# Mutations in a nanobody designed against 5-carboxymethyl-2-hydroxymuconate isomerase

The starting design is a 126-residue nanobody (VHH), modelled against a largely helical surface of bacterial 5-carboxymethyl-2-hydroxymuconate isomerase. All structures and effects on binding described here come from computation, not experiment.

Target sequence: MPHIIVEYTDHLNVDIEKLTIELHHTLCHQPTVTAQAVKTRALPVKATVVGEGKDHDKMIHICLKLLPGRDDNLRKAMAQALCDTARKIAMDEHITISVETAELHAPSYIK

Starting nanobody: QVQLVESGGGLVQAGGSLRLSCAASGNTFRYPSYGWYRQTPGSQRELVATISLFDSDDAGNTNYVDSVKGRFTISGDNAKNTVYLQMSSLKPEDTAVYYCNLLYLYRGSRKVNEYWGQGTQVTVSS

Here is the predicted structure of the unmutated complex.
């Protein structure tokens, strides 16, 4: 049951609906992923400080939460695919883009 | 009901080219994402290429697996609900059944729907 959680600087000059949908589709095409199981959401953040705190620096951070069982190479490939998608859509070098994977605790994950 | 029909498969010598087509039946799709996958007997189906045709004005957002980069090109025509896979410099390792996949949002819904074609055989002789 993959979850994609996007945190982004509020009022980015980026089509957030397009970003959210494209990240969703990107993951659905990855190995081991059942499309109907993916849940994707984007959350605006009103206050961000990036690096040295320069006002024109903005961010998009993506967390991919996965059940256990995938190896490091597959997790890296998924994260890279999401990052590549975000870069293509954002098209702005002043936006810091990062992706991480996190593991859901299978015994306590209720769906 | 959406149906995907693949065509363009066949037998070709190594180094040759083929163009696969995938036509989707149905109404206009909002935010369609197409994928080409391939499968050999005894193996899992693997992704080859994807294209997202977000709004009819986009040229498409494409992605490729490393083994086909520079040799295969995915393209689309959202107005015709059709995508293509132009395959060049074909190798015997490209021999597989190729499947078309469609992910889309139904109009008035934010739920993603997934459909698969029946597959088309590509055989590359050495």
């Amino acid at each position: 049951m993959p979850h994609i959680i996007v945190e982004y600087t509020d009022h980015l000059n980026v089509d957030i609906e397009k970003l959210t949908i494209e990240l969703h589709h990107t993951l659905c095409h990855q190995p081991t992923v059942t499309a109907q199981a993916v849940k994707t959401r984007a959350l605006p953040v009103k206050a961000t400080v990036v690096g040295e705190g320069k006002d024109h620096d903005k961010m998009i951070h993506i967390c991919l939460k996965l059940l256990p069982g995938r190896d490091d190479n597959l997790r890296k490939a998924m994260a890279q695919a999401l990052c590549d998608t975000a870069r293509k859509i954002a098209m702005d070098e002043h936006i810091t883009i990062s992706v991480e994977t996190a593991e859901l605790h299978a015994p306590s994950y209720i769906k | 009901q959406v149906q995907l029909v693949e065509s363009g498969g066949g037998l070709v010598q190594a180094g040759g080219s083929l163009r696969l087509s995938c036509a989707a039946s149905g109404n206009t799709f909002r935010y369609p994402s197409y994928g080409w996958y391939r499968q050999t007997p005894g193996s899992q189906r693997e992704l080859v290429a994807t294209i997202s045709l977000f709004d009819s004005d986009d040229a498409g957002n494409t992605n490729y697996v490393d083994s086909v980069k520079g040799r295969f090109t995915i393209s689309g025509d959202n107005a015709k609900n059709t995508v293509y896979l132009q395959m060049s410099s074909l190798k015997p390792e490209d021999t597989a059944v190729y499947y078309c996949n469609l992910l889309y949002l139904y109009r008035g819904s934010r739920k993603v729907n997934e459909y698969w074609g029946q597959g088309t055989q590509v055989t590359v002789s050495s």

Residues are numbered sequentially along each chain, not by an antibody scheme. In CDR1, Arg30 forms a salt bridge with target Glu17, while Tyr31 hydrogen-bonds to that glutamate and rests against target Ile21. Ser33 lies against target His25 and hydrogen-bonds to target His29, which the binder also surrounds with Tyr37, Leu47, Thr50 and Leu103.

In CDR2, Ser52 hydrogen-bonds to target Glu22 and Phe54 meets target Lys18, while framework residues Thr62 and Asn63 bond to target Lys88. In CDR3, Leu103 also covers target His25 and Cys28, and Leu105, Val112 and Glu114 reach target Ile21, His24 and Ala35, respectively. Each round mutates the working design, the best nanobody so far, and is compared with it.

(1) Ser33Ala/Asp58Tyr is expected to reduce affinity sharply, and the mutant cannot be placed reliably on the target. Alanine lacks the hydroxyl with which Ser33 bonds to target His29, whereas Asp58 in CDR2 has no stable contact to lose. The missing bond is a plausible cause, but the two mutations cannot be separated. The starting design remains the working design.

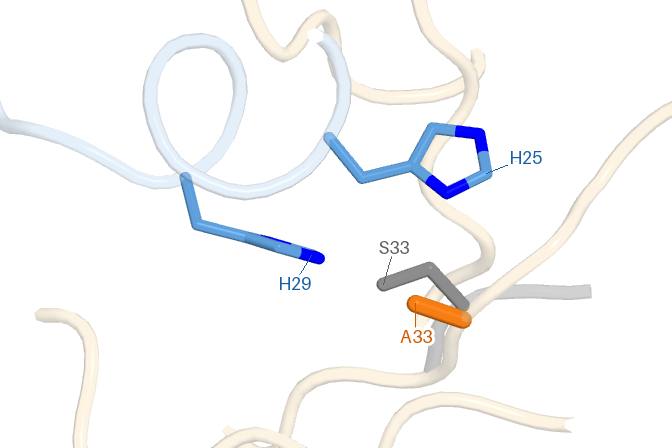
Ser33Ala near target His25 and His29, with the mutant laid onto the earlier pose, the old side chain gray, the new one orange and target residues blue. Throughout, dashed lines are the polar contacts of just the one model drawn; some don't hold up in repeat predictions, and the text doesn't count them.

(2) Arg30Lys/Gly35Leu is also expected to reduce affinity greatly, and gives no dependable complex. Lysine keeps the positive charge that pairs with target Glu17, but is shorter than arginine and offers fewer hydrogen-bonding geometries. Binder Gly35 only grazes target His29, and a leucine there may crowd the residues around that ring. Either could be responsible, and neither is kept.

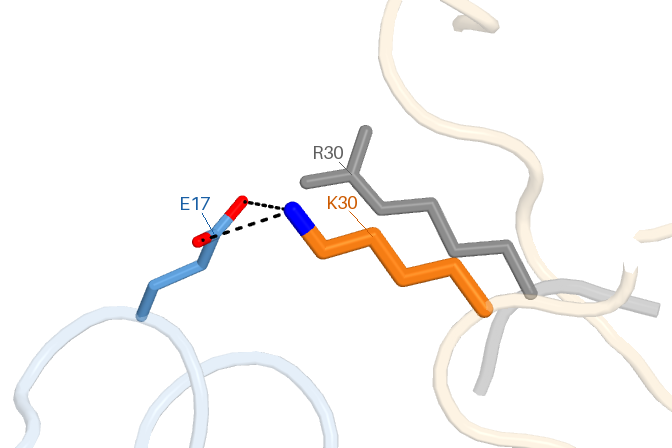
Arg30Lys beside target Glu17.

(3) Tyr106Pro/Val112Thr is expected to enhance affinity, and becomes the working design. Threonine is close to valine in shape, so it preserves the contact with target His24, and it adds a hydrogen bond to target His25. Binder Tyr31 also gains contact with target Lys18. Position 106 makes no lasting contact as either residue. The new bond is the most visible explanation, although proline could contribute by stiffening CDR3.

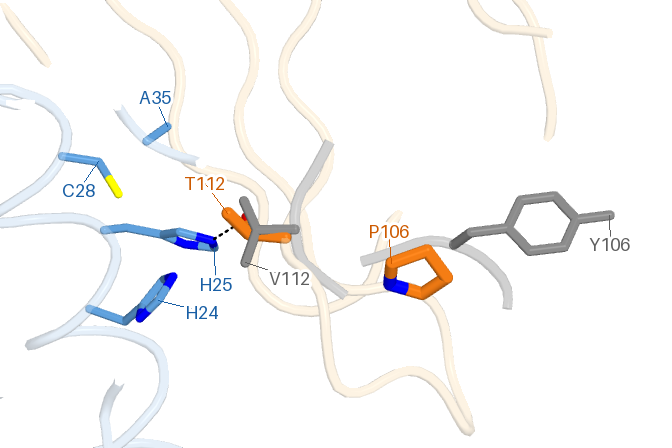
Val112Thr and Tyr106Pro with target His24, His25, Cys28 and Ala35.

(4) Ser33Met alone is expected to reduce affinity. Methionine lies against target His25 and His29, and binder Tyr37 gains packing with the latter, but the serine's hydrogen bond to target His29 is gone. Extra nonpolar contact apparently does not make up for a small polar group beside these histidines. Ser33 stays.

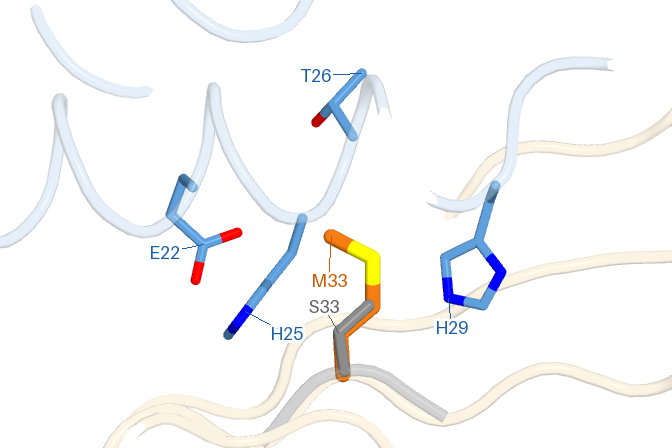
Ser33Met among target Glu22, His25, Thr26 and His29.

(5) With Thr50Tyr/Glu114Asn, affinity is expected to be enhanced, and both mutations enter the working design. Tyrosine, like the threonine before it, contacts target His29, but offers the imidazole a broader, aromatic surface. Position 114 is by now peripheral: glutamate brushes target Ala35 and Gln36, and asparagine only the alanine. No new bond explains the gain, which could reflect the larger ring, the removal of a charge, or both.

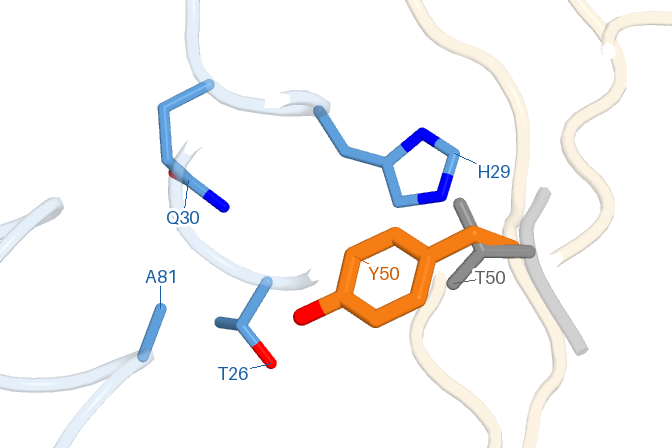
Thr50Tyr near target Thr26, His29, Gln30 and Ala81.

(6) The single mutation Asn101Asp is expected to reduce affinity and is discarded. Either side chain at this CDR3 position makes only glancing contact with target His29, but the interface shifts elsewhere. Binder Thr112 loses its bond to target His25, and Tyr31 its contact with target Lys18. Binder Leu47, Thr62 and Leu103 gain contacts with target His29, Lys88 and Cys28, respectively. Since the two side chains are similar in size, the added charge is the likely disturbance.

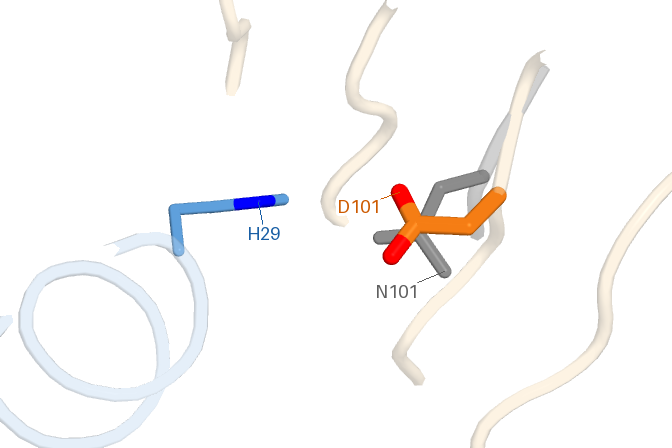
Asn101Asp beside target His29.

(7) For Tyr31Phe/Tyr50Thr, the expectation is again reduced affinity, so the working design is unchanged. Phe31 retains the contacts with target Lys18 and Ile21, Thr50 still meets target His29, and the backbone of binder Thr62 gains a bond to target Lys88. These contacts do not explain the loss. Undoing the tyrosine from round 5 may be the cost, but that mutation is not isolated.

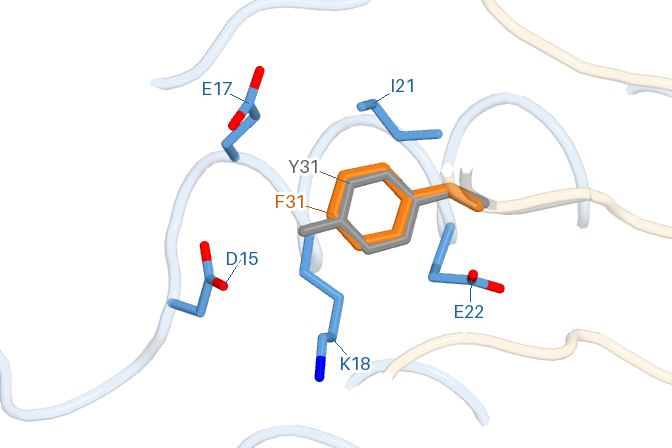
Tyr31Phe with target Asp15, Glu17, Lys18, Ile21 and Glu22.

(8) Ser33Ala/Asn114Glu is expected to reduce affinity by a wide margin and is not adopted. Ala33 still touches target His25 but cannot bond to target His29, and the restored Glu114 just reaches target Ala35. Binder Leu47 and Leu103 gain contacts with target His29 and Cys28. Together with rounds 1 and 4, this suggests that the serine hydroxyl matters, though the returning charge may share the blame.

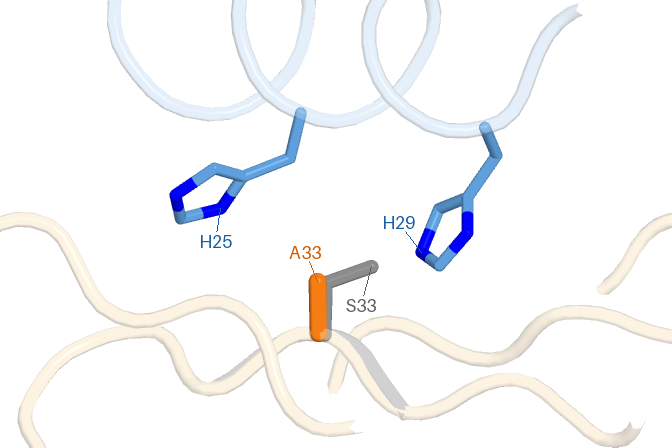
Ser33Ala beside target His25 and His29.

(9) A large reduction in affinity is expected from Tyr31Ile/Leu103Glu, which has no trustworthy pose and is dropped. Leu103 normally lies against target His25 and His29 at the heart of the interface, where a carboxylate would probably be costly to shield from water. Isoleucine is nonpolar, but branches close to the backbone and may not reach target Lys18 and Ile21 as the tyrosine does.

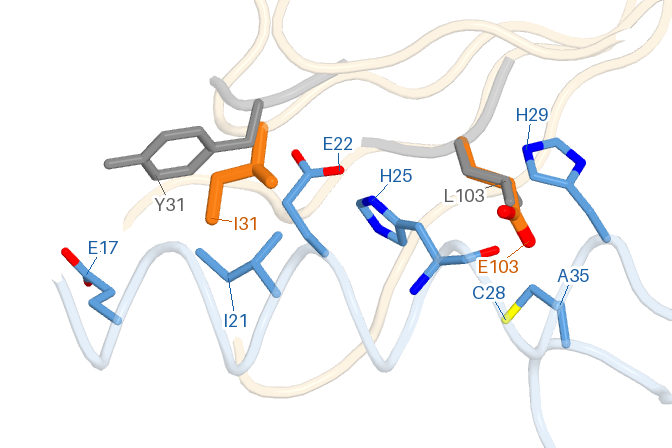
Tyr31Ile and Leu103Glu, laid onto the earlier pose, near target Glu17, Ile21, Glu22, His25 and His29.

(10) Tyr31Glu on its own is expected to reduce affinity. The glutamate keeps contact with target Lys18, but gives up target Ile21 and brings its charge close to target Glu22. The neighbouring salt bridge from binder Arg30 to target Glu17 also disappears, and contacts gained by binder Leu47 and Leu103 do not compensate. Despite the nearby lysine, this site seems poorly suited to an acid. Tyr31 is retained.

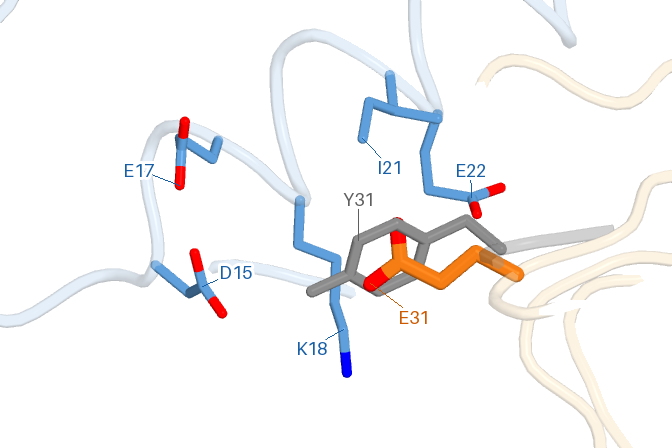
Tyr31Glu among target Asp15, Glu17, Lys18, Ile21 and Glu22.

(11) Tyr50Val/Ser52Thr is expected to reduce affinity severely, and leaves the binding pose uncertain. Valine removes the aromatic ring from beside target His29. Threonine keeps a hydroxyl at position 52, but its extra methyl group might hinder the bond to target Glu22. Their separate effects are unknown, and the pair is set aside.

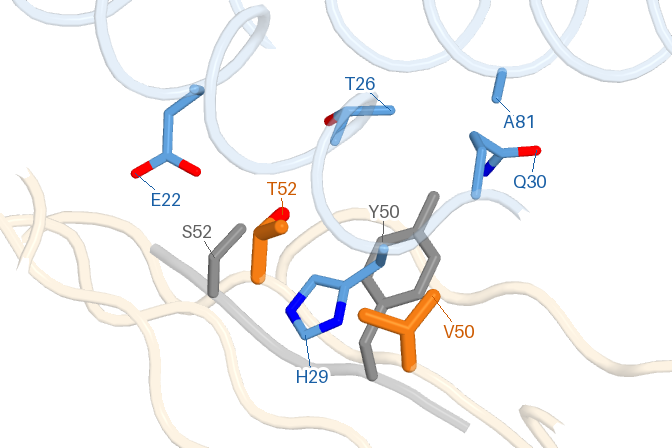
Tyr50Val and Ser52Thr near target Glu22, Thr26, His29, Gln30 and Ala81.

(12) Under Tyr31Ser/Ser33Asn, affinity is expected to be much reduced. Asn33 preserves both the contact with target His25 and the bond to target His29, and binder Thr62 gains a backbone bond to target Lys88. Ser31, however, loses target Lys18 and Ile21 and only skims target His25. The lost packing is the more apparent cause, although asparagine is not thereby shown to be harmless. Neither mutation is kept.

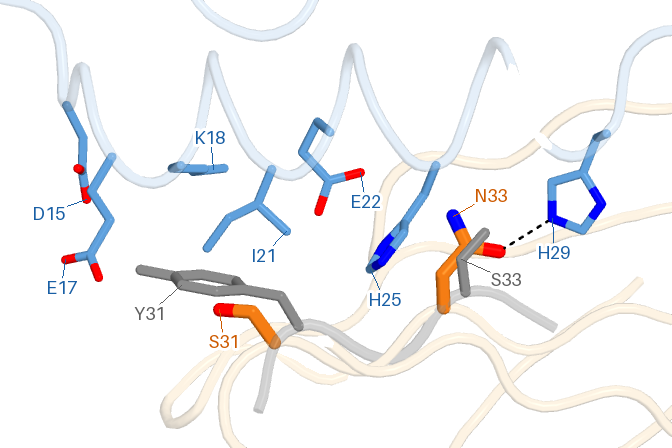
Ser33Asn and Tyr31Ser with target Lys18, Ile21, Glu22, His25 and His29.

(13) Tyr31Phe/Leu105Val is expected to enhance affinity and becomes the working design. Phe31 maintains the contacts with target Lys18 and Ile21, and the smaller Val105 still meets that isoleucine. Binder Leu47 and Leu103 gain contacts with target His29 and Cys28, but these also appear in poorer mutants and so explain little. Because Tyr31Phe accompanies a loss in round 7, its partner mutation evidently matters, and phenylalanine cannot be credited alone.

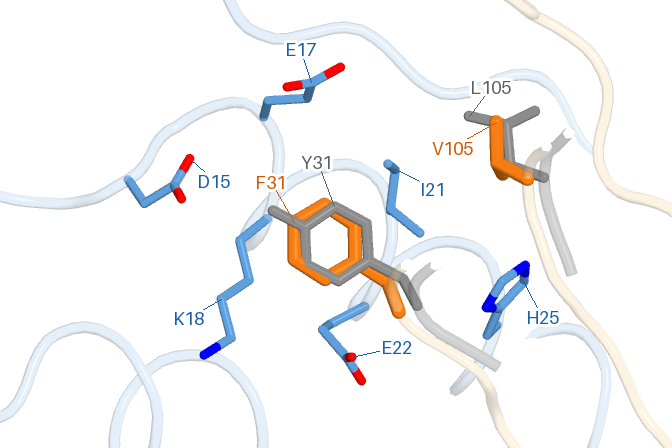
Tyr31Phe and Leu105Val near target Glu17, Lys18, Ile21, Glu22 and His25.

(14) Reduced affinity is expected for Tyr50Ser/Leu53Thr, and the working design stands. Leu53 in CDR2 spans target Lys18, Glu22 and Ile89, whereas threonine keeps the lysine, hydrogen-bonds to the glutamate and loses the isoleucine. Ser50 still touches target His29, with a much smaller side chain. Binder Phe31 gains contact with target Glu17, and Asn61 a bond to target Lys88. The new interactions apparently fail to repay the lost nonpolar surface.

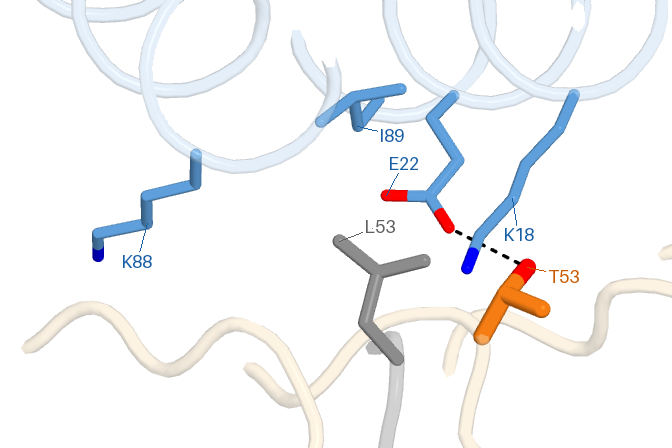
Leu53Thr among target Lys18, Glu22, Lys88 and Ile89.

(15) Phe31Leu, made alone, is expected to enhance affinity and joins the working design. Leucine contacts the same target residues, Lys18 and Ile21, so an aromatic ring is not required here. The contacts themselves do not account for the gain. A smaller, more flexible side chain may simply fit better against the isoleucine and the hydrocarbon stem of the lysine.

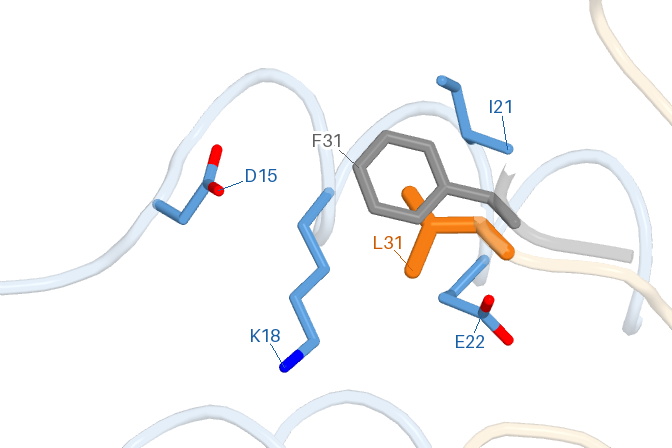
Phe31Leu with target Asp15, Lys18, Ile21 and Glu22.

(16) Leu31Pro/Thr112His is expected to reduce affinity drastically, and no convincing complex emerges. Proline constrains the CDR1 backbone and lacks leucine's reach toward target Lys18 and Ile21. Histidine places a bulky ring where the compact Thr112 meets target His24 and bonds to target His25. Either could disrupt the fit, and both are rejected.

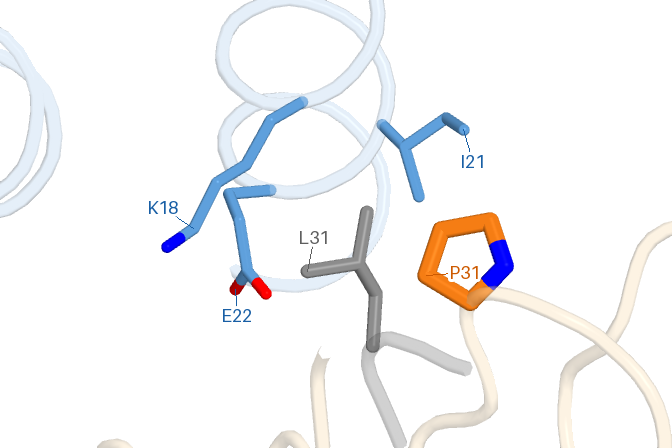
Leu31Pro near target Lys18, Ile21 and Glu22.

(17) With Leu31Asn/Tyr50Arg, a steep reduction in affinity is expected, and the pose is unresolved. Asparagine is about the size of leucine but would present a polar amide to target Ile21. Arginine substitutes a long, charged chain for the ring beside target His29. Both are plausible liabilities, and the working design is kept.

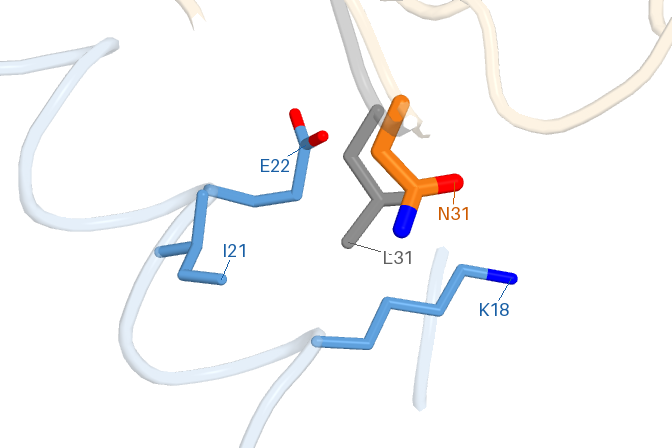
Leu31Asn, laid onto the earlier pose, with target Lys18, Ile21 and Glu22.

(18) Leu53His/Leu103Ser is expected to reduce affinity greatly and is not retained. The mutant has no reliable placement. In the working design, Leu53 nestles among target Lys18, Glu22, Lys88 and Ile89, and Leu103 covers target His25 and His29. Making both positions polar probably removes two nonpolar supports at once, though their shares cannot be assigned.

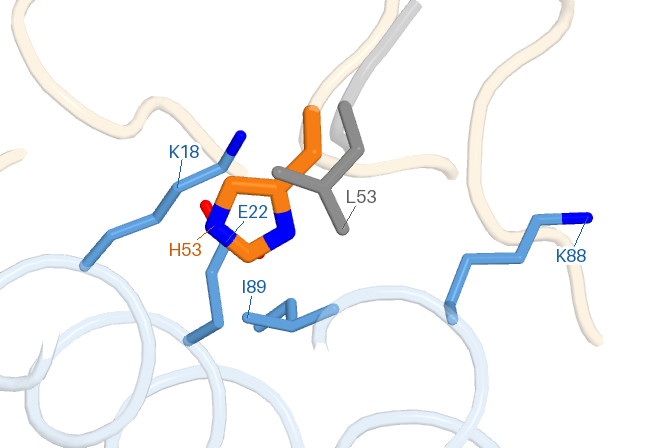
Leu53His, laid onto the earlier pose, among target Lys18, Glu22, Lys88 and Ile89.

The best design overall is that of round 15, which differs from the start by Tyr31Leu/Thr50Tyr/Leu105Val/Tyr106Pro/Val112Thr/Glu114Asn. Its interface is modelled with confidence, and its predicted affinity is far higher than that of the starting design.

Final nanobody: QVQLVESGGGLVQAGGSLRLSCAASGNTFRLPSYGWYRQTPGSQRELVAYISLFDSDDAGNTNYVDSVKGRFTISGDNAKNTVYLQMSSLKPEDTAVYYCNLLYVPRGSRKTNNYWGQGTQVTVSS

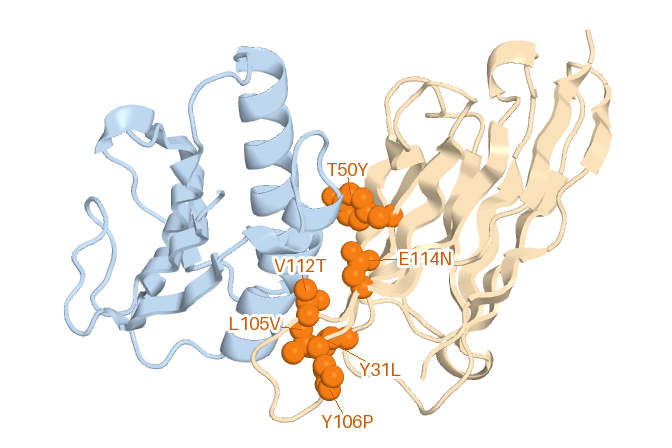
The whole final complex, with the target pale blue, the binder pale orange and side chains that differ from the start shown as orange spheres.

Against this target, the predictions favor nonpolar packing along the helical face from Glu17 to His29, combined with a few well-placed polar groups. Around target His25 and His29, they favor the binder's small hydrogen-bonding Ser33 and Thr112, the nonpolar Leu103 and the aromatic Tyr50, supported by Tyr37 and Leu47. Target Lys18 and Ile21 are best met by leucine at binder position 31, with Val105 also against the isoleucine. Binder Leu53 bridges to target Lys88 and Ile89, beside bonds from binder Gly60 and Asn61 to target Lys88 and Thr85. The target's acids, Glu17 and Glu22, are answered by binder Arg30 and the hydroxyl of Ser52.

The clearest changes to avoid, each predicted to weaken binding on its own, are an acid at binder position 31 or 101 and methionine in place of Ser33. Paired mutations argue less directly against alanine at 33, polar residues at 31, 53 or 103, isoleucine or proline at 31, small or charged residues at 50, and bulk at 35 or 112. Even the conservative Arg30Lys and Ser52Thr occur only in pairs with large predicted losses, so the predictions favor leaving those two residues as they are.